The target is IbaG, a BolA family protein associated with iron metabolism.

Target sequence: METNEIKDVLMQALALDEVHVTGDGSHFQAIVVGELFAGMSRVKKQQTVYAPLMEYIADNRIHALSIKAYTPEEWQRDRKLNGF

Starting minibinder, 94 residues: PSEEEREIRAELIRMIEILRGERERMRERLNEFKLAYFKIQHALRNLAERFGGESRPLRERVKRKMEKEADAQDRAITVVEDVMEMLIDAAEAL

Predicted starting complex, target first:
């Protein structure tokens, strides 16, 4: 499965401001940003992102997926912490 | 800025870089823990279906323990992030 296909599925399913997907065709990392994550536990954020991808995981088009989910405020802080 | 201030700023930048690496390792560990949690929940549901048992009470007990641990790991990462921000602010003031 291609990184752009994962991005498109997430953008269609979830109200996200940003999606960044990298990977090698079977192991992927996704960074997702959106206000929908406000007030969610880290477990709930992960469930929310996995849900639209479940069929692809179940039929092995995605073998492994690492998720980093942020509100826009959390994303701004992350950029500060990594960009200094 | 004085030569001493420039040296202090350089040390702060080095410390920030160390914490940036540690933060990323901690975040990766938490992601692995959360994935293990979801695999365990899936496995418990599948076992109940195959062997005629009820898995929800056990899944709920496991959920509470693993969410408590995830929250603890999240708090530790937050401490690292807070300290990084303090050091960044200090370095920017010099």
């Amino acid at each position: 499965m291609e990184t752009n296909e994962i991005k498109d599925v997430l953008m269609q399913a979830l109200a996200l401001d940003e999606v960044h997907v990298t990977g090698d065709g079977s192991h992927f990392q996704a960074i997702v940003v959106g206000e929908l994550f406000a007030g969610m536990s880290r477990v709930k954020k992960q469930q929310t992102v996995y849900a639209p991808l479940m069929e692809y995981i179940a039929d092995n088009r995605i073998h492994a997926l690492s998720i980093k989910a942020y509100t826009p405020e959390e994303w701004q802080r992350d950029r500060k912490l990594n960009g200094f | 800025p004085s030569e001493e201030e420039r040296e202090i700023r350089a040390e702060l930048i080095r410390m920030i870089e160390i914490l940036r690496g540690e933060r990323e390792r901690m975040r990766e560990r938490l992601n692995e823990f959360k994935l293990a949690y979801f695999k365990i929940q899936h496995a418990l549901r599948n076992l109940a279906e195959r062997f005629g048992g009820e898995s929800r009470p056990l899944r709920e007990r496991v959920k509470r323990k693993m969410e408590k641990e995830a929250d603890a790991q999240d708090r530790a990462i937050t401490v690292v992030e807070d300290v990084m921000e303090m050091l960044i602010d200090a370095a920017e003031a010099l």

The site on IbaG comprises a helical stretch from Arg42 to Ala58, a strand from Leu65 to Tyr70, and a C-terminal helix leading to Phe84. The binder meets it with two helices. Every structure and binding outcome here comes from computation, with no experimental measurement behind it. Each mutant is built on and compared with the baseline, the best design so far.

## Mutant 1: D74Y

D74Y, in helix 2, is predicted to impair binding. The binder's Asp74 rests against target Arg42 and forms a salt bridge with it. Tyrosine removes the charge, a likely cause, although the mutant cannot be placed reliably enough to read its contacts.

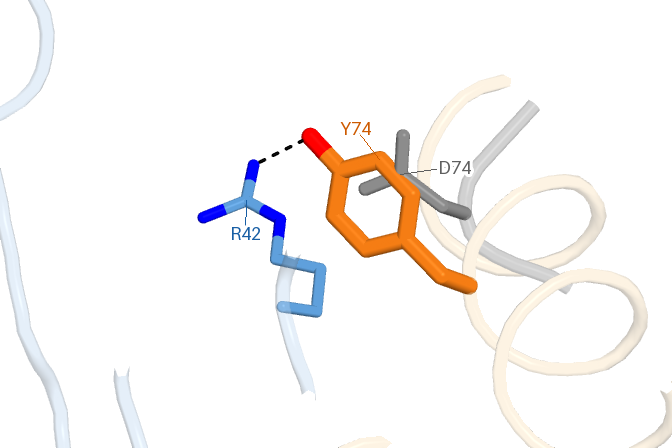
D74Y beside target Arg42, with the old side chain gray, the new one orange and target residues blue. In every panel, a dashed line is a polar contact in that particular model; the description keeps to bonds found in a majority of the models.

## Mutant 2: E81W

E81W is predicted to impair binding severely. On helix 2, Glu81 pairs with target Arg77 and lies against Leu81. The mutant's pose is uncertain, but a bulky, neutral indole probably suits this charged spot poorly.

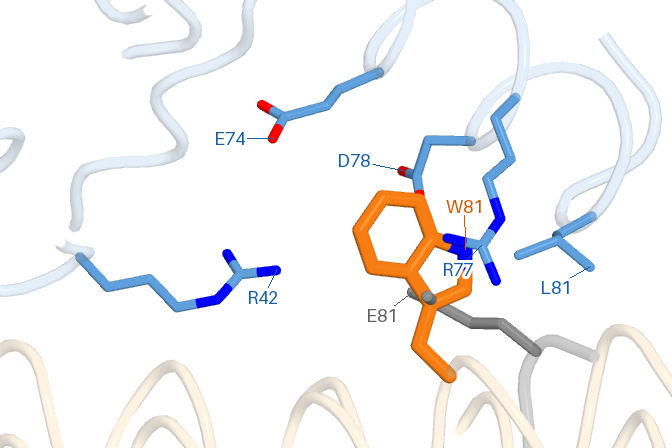
E81W among target Arg42, Glu74, Arg77, Asp78 and Leu81.

## Mutant 3: K34N

K34N, in helix 1, is predicted to improve binding greatly. Lys34 simply leans on target Gln46, whereas asparagine hydrogen-bonds to it, touches Val43 and makes a backbone hydrogen bond with Gln47. Binder Leu30, Leu35 and Tyr37 also gain contacts, suggesting that a shorter, neutral side chain lets the helices settle together. K34N enters the baseline.

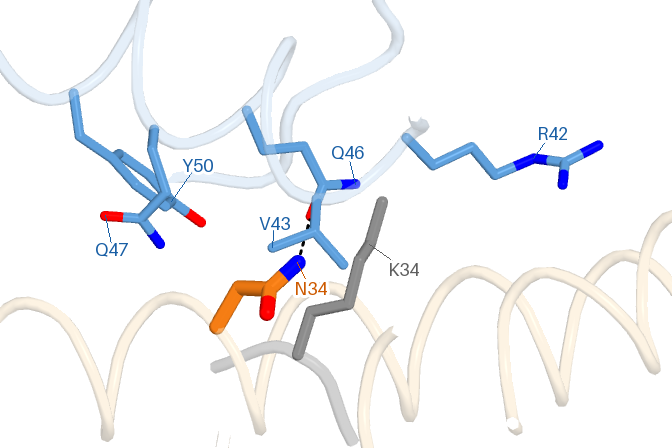
K34N with target Arg42, Val43, Gln46, Gln47 and Tyr50.

## Mutant 4: E85Y

A large loss of predicted binding follows E85Y. In helix 2, Glu85 forms salt bridges with target Arg77 and Lys80, while tyrosine only lies against Leu81. Binder Glu81 and Asp82 lose their bridges to target Arg77 too, so the mutation appears to unsettle a whole charge network.

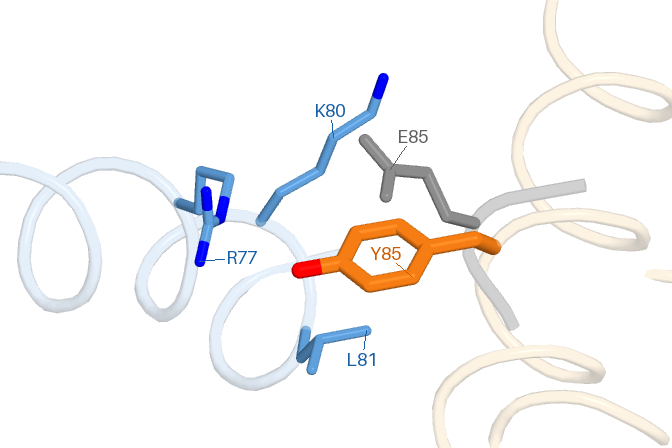
E85Y near target Arg77, Lys80 and Leu81.

## Mutant 5: R27K

R27K is predicted to impair binding. Lysine at this helix 1 position keeps the hydrogen bond to target Tyr70 and the salt bridge to Asp78. It stays near the positive charge of target Lys68 but loses arginine's packing against that residue, which may have offset the repulsion.

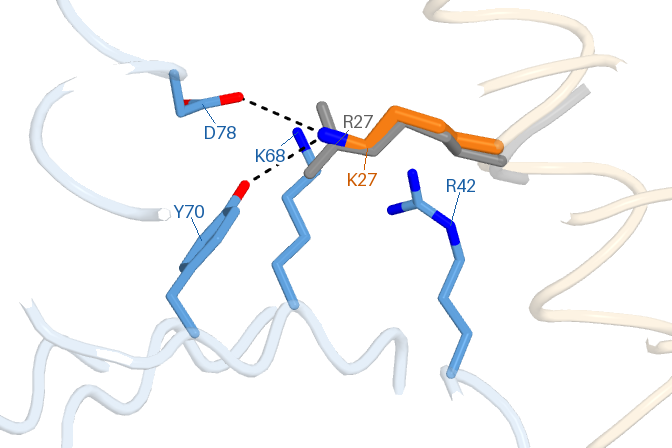
R27K with target Arg42, Lys68, Tyr70 and Asp78.

## Mutant 6: Y37S

Y37S leaves predicted binding about the same. Tyr37, in helix 1, rests on target Gln47, and serine makes no lasting contact. Either the ring contributes little or new contacts from binder Glu28 and Leu35 compensate. The baseline keeps tyrosine.

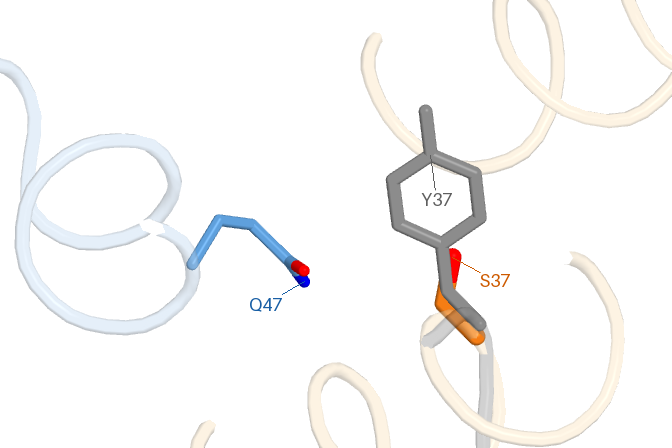
Y37S beside target Gln47.

## Mutant 7: L30F

With L30F, predicted binding is essentially unchanged. Leu30 of helix 1 touches target Arg42, and phenylalanine also reaches Val43 and Gln46. However, binder Asn34 loses its contacts with target Val43, Gln46 and Gln47, so gain and loss may cancel. Leucine stays.

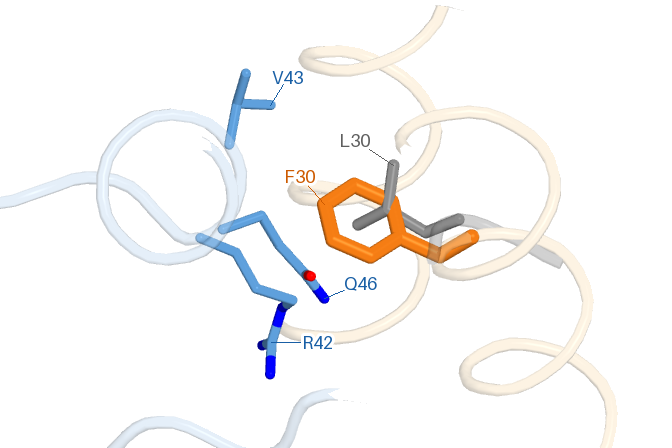
L30F against target Arg42, Val43 and Gln46.

## Mutant 8: M84Y

M84Y, in helix 2, is predicted to impair binding sharply. Both side chains touch target Leu81, but the mutant loses contacts elsewhere, including the salt bridge from binder Glu81 to target Arg77. A rigid ring may displace its neighbours where flexible methionine fits.

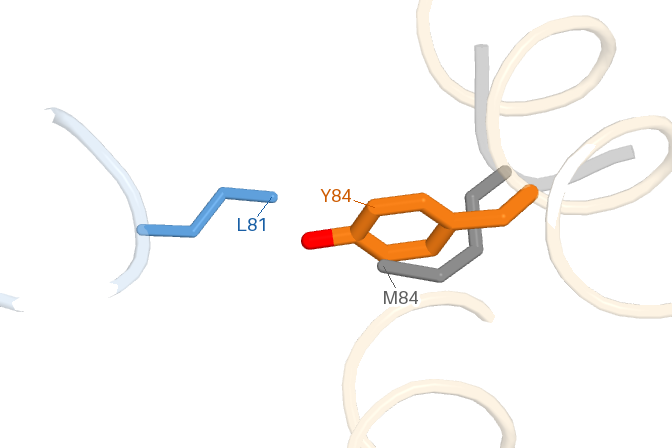
M84Y beside target Leu81.

## Mutant 9: E92R

E92R makes no appreciable difference to predicted binding and is not kept. Near the end of helix 2, either residue lies against target Phe84. Arginine brings a like charge close to target Lys80, apparently tolerable at this edge of the interface.

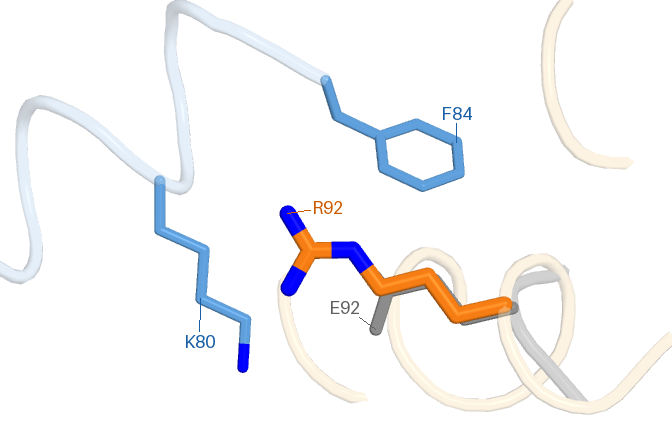
E92R near target Lys80 and Phe84.

## Mutant 10: N34T

Predicted binding holds steady with N34T. Threonine retains the contact with target Val43 and the hydrogen bond to Gln46, though not the backbone bond with Gln47. This supports a preference for a small, neutral, polar residue here. Asn34 remains in the baseline.

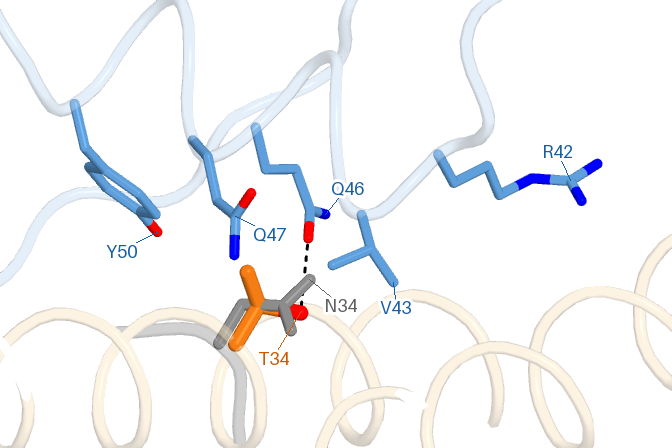
N34T with target Arg42, Val43, Gln46, Gln47 and Tyr50.

## Mutant 11: F38S

F38S has little effect on predicted binding. From helix 1, Phe38 spreads over target Gln47, Tyr50, Ala51, Met54 and Ile57, while serine only grazes Gln47, Tyr50 and Met54. The contacts do not explain why so much packing is dispensable. Serine is not carried forward.

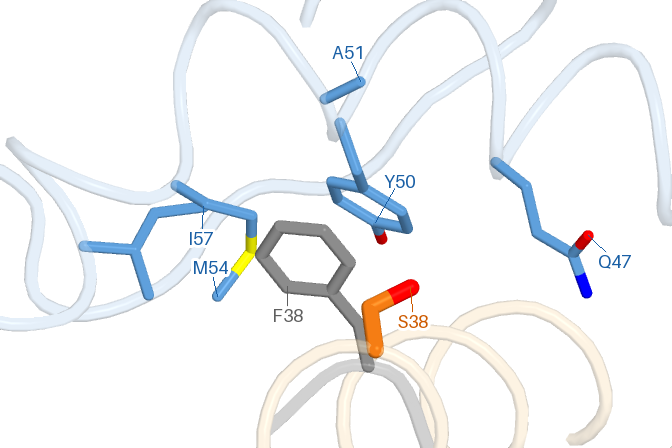
F38S facing target Gln47, Tyr50, Ala51, Met54 and Ile57.

## Mutant 12: F38M

F38M is predicted to improve binding and joins the baseline. Methionine covers the same target patch as phenylalanine, apart from Ile57. Nearby, binder Leu30 gains contact with target Val43 and binder Asn31 with target Gln46, while the hydrogen bonds of binder Asn34 rearrange. Since serine matches phenylalanine, the ring may carry a cost in fit that cancels its packing, a cost that pliable methionine could avoid.

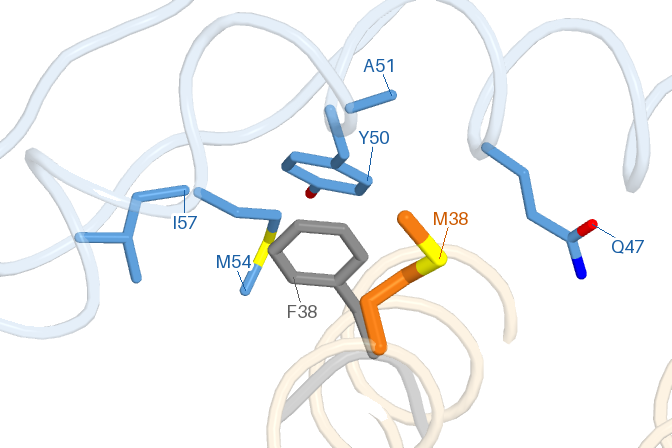
F38M facing target Gln47, Tyr50, Ala51, Met54 and Ile57.

## Mutant 13: N46K

N46K is predicted to leave binding much as it is. Neither residue at this helix 1 position makes a persistent contact with IbaG, so the added charge presumably has little to act on. The baseline stands.

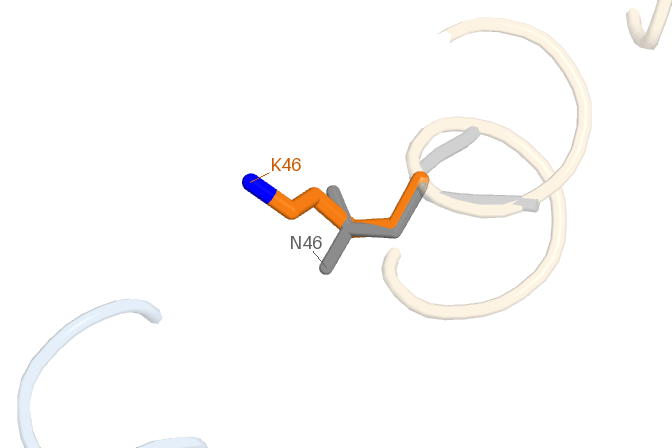
N46K, with no target residue near enough to draw.

## Mutant 14: A70L

A70L, in helix 2, is predicted to improve binding. Alanine already touches target Val43, and leucine keeps that partner, probably burying more of its hydrophobic surface. Binder Met38 loses its contact with target Ala51. The baseline now carries A70L alongside K34N and F38M.

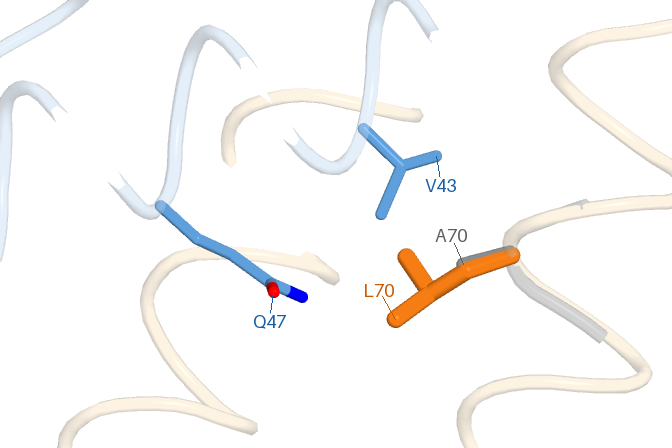
A70L near target Val43 and Gln47.

## Mutant 15: R9V

R9V is neutral for predicted binding and is set aside. Early in helix 1, neither arginine nor valine engages the target consistently. Elsewhere, binder Met38 regains target Ala51, and binder Arg20 loses a hydrogen bond to the backbone of target Phe84.

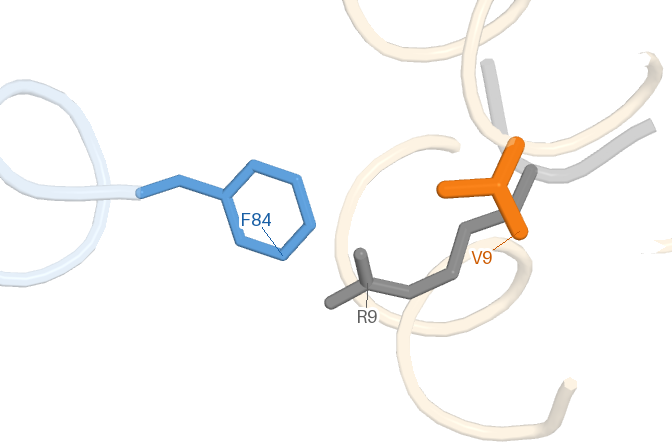
R9V with target Phe84.

## Mutant 16: L30Y

L30Y is predicted to impair binding greatly. Tyrosine keeps leucine's contacts with target Arg42 and Val43, adds Gln46 and hydrogen-bonds to the Val43 backbone. Binder Asn31 and Asn34 respectively lose those same added interactions, as though crowded out. Phenylalanine is tolerated here, so the hydroxyl may be responsible, although the two mutants have different baselines.

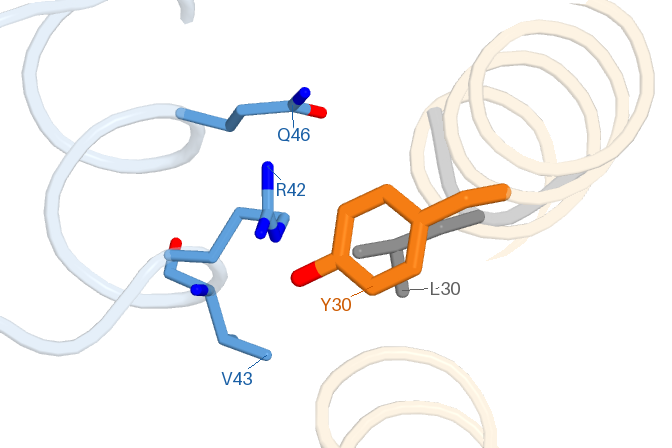
L30Y against target Arg42, Val43 and Gln46.

## Mutant 17: K39F

Little changes in predicted binding with K39F. Lys39 of helix 1 lies against target Ile57, and phenylalanine meets Met54 and Ala58 instead. One nonpolar contact area seems to substitute for another, and lysine is retained.

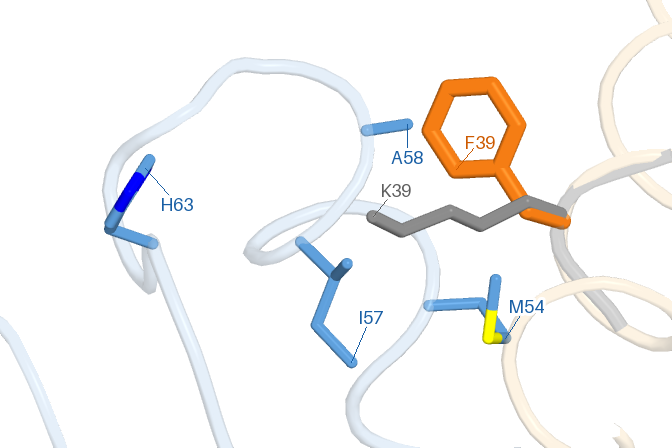
K39F near target Met54, Ile57, Ala58 and His63.

## Mutant 18: A91E

A91E, in helix 2, is level with the baseline in predicted binding and is not adopted. Glutamate gives up alanine's contact with target Phe84, and binder Ile16, Arg20 and Ile88 lose theirs too. The target's terminal residue may therefore matter less than its many neighbours suggest.

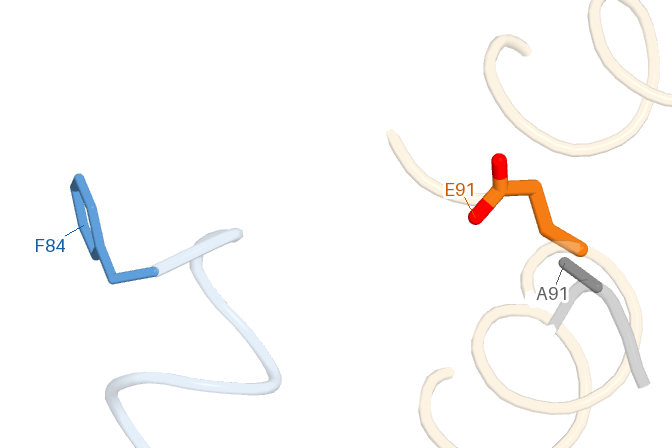
A91E beside target Phe84.

## Mutant 19: R9W

R9W is predicted neither to improve nor to impair binding appreciably. Like arginine and valine, tryptophan finds no stable partner on the target, consistent with a position outside the interface. The binder keeps Arg9.

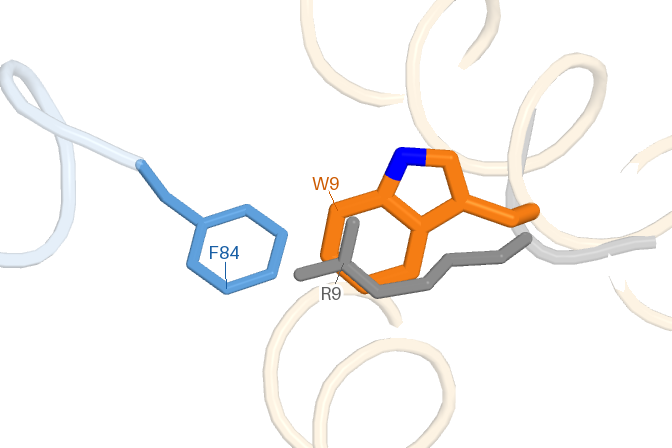
R9W with target Phe84.

## The resulting design

The best design combines K34N, F38M and A70L, and is predicted to bind far better than the start, with a confidently modelled interface.

Final sequence: PSEEEREIRAELIRMIEILRGERERMRERLNEFNLAYMKIQHALRNLAERFGGESRPLRERVKRKMEKELDAQDRAITVVEDVMEMLIDAAEAL

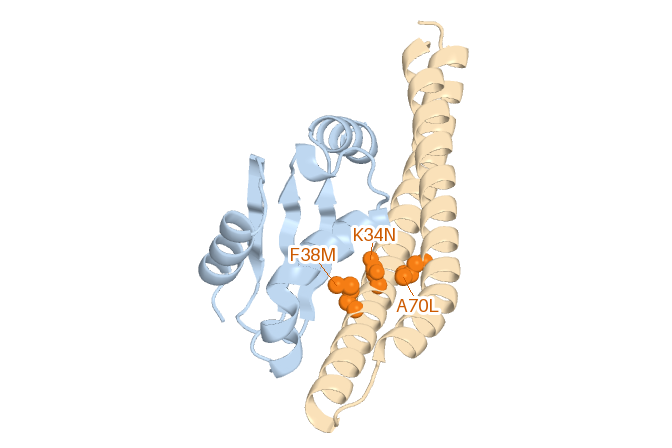
The final complex, with IbaG pale blue, the binder pale orange and side chains that differ from the start as orange spheres.

The predictions favor an acidic face on helix 2, with binder Asp74, Glu81 and Glu85 meeting target Arg42, Arg77 and Lys80. Flexible or aliphatic hydrophobic residues accompany them: binder Met84 on target Leu81, and binder Leu70 on target Val43.

On helix 1, they favor arginine over lysine at position 27, facing target Lys68, Tyr70 and Asp78. Binder position 34 suits a small polar residue, asparagine or threonine, that hydrogen-bonds to target Gln46. Methionine is the best residue tried at binder position 38, over target Tyr50 and Met54. Binder positions 9, 37, 39, 46, 91 and 92 tolerate the mutations tried, without benefit.

The predictions disfavor aromatic replacements for the binder's acids at 74, 81 and 85, lysine at 34, and tyrosine at 30 or 84. They favor side chains that fit while preserving their neighbours' salt bridges and hydrogen bonds.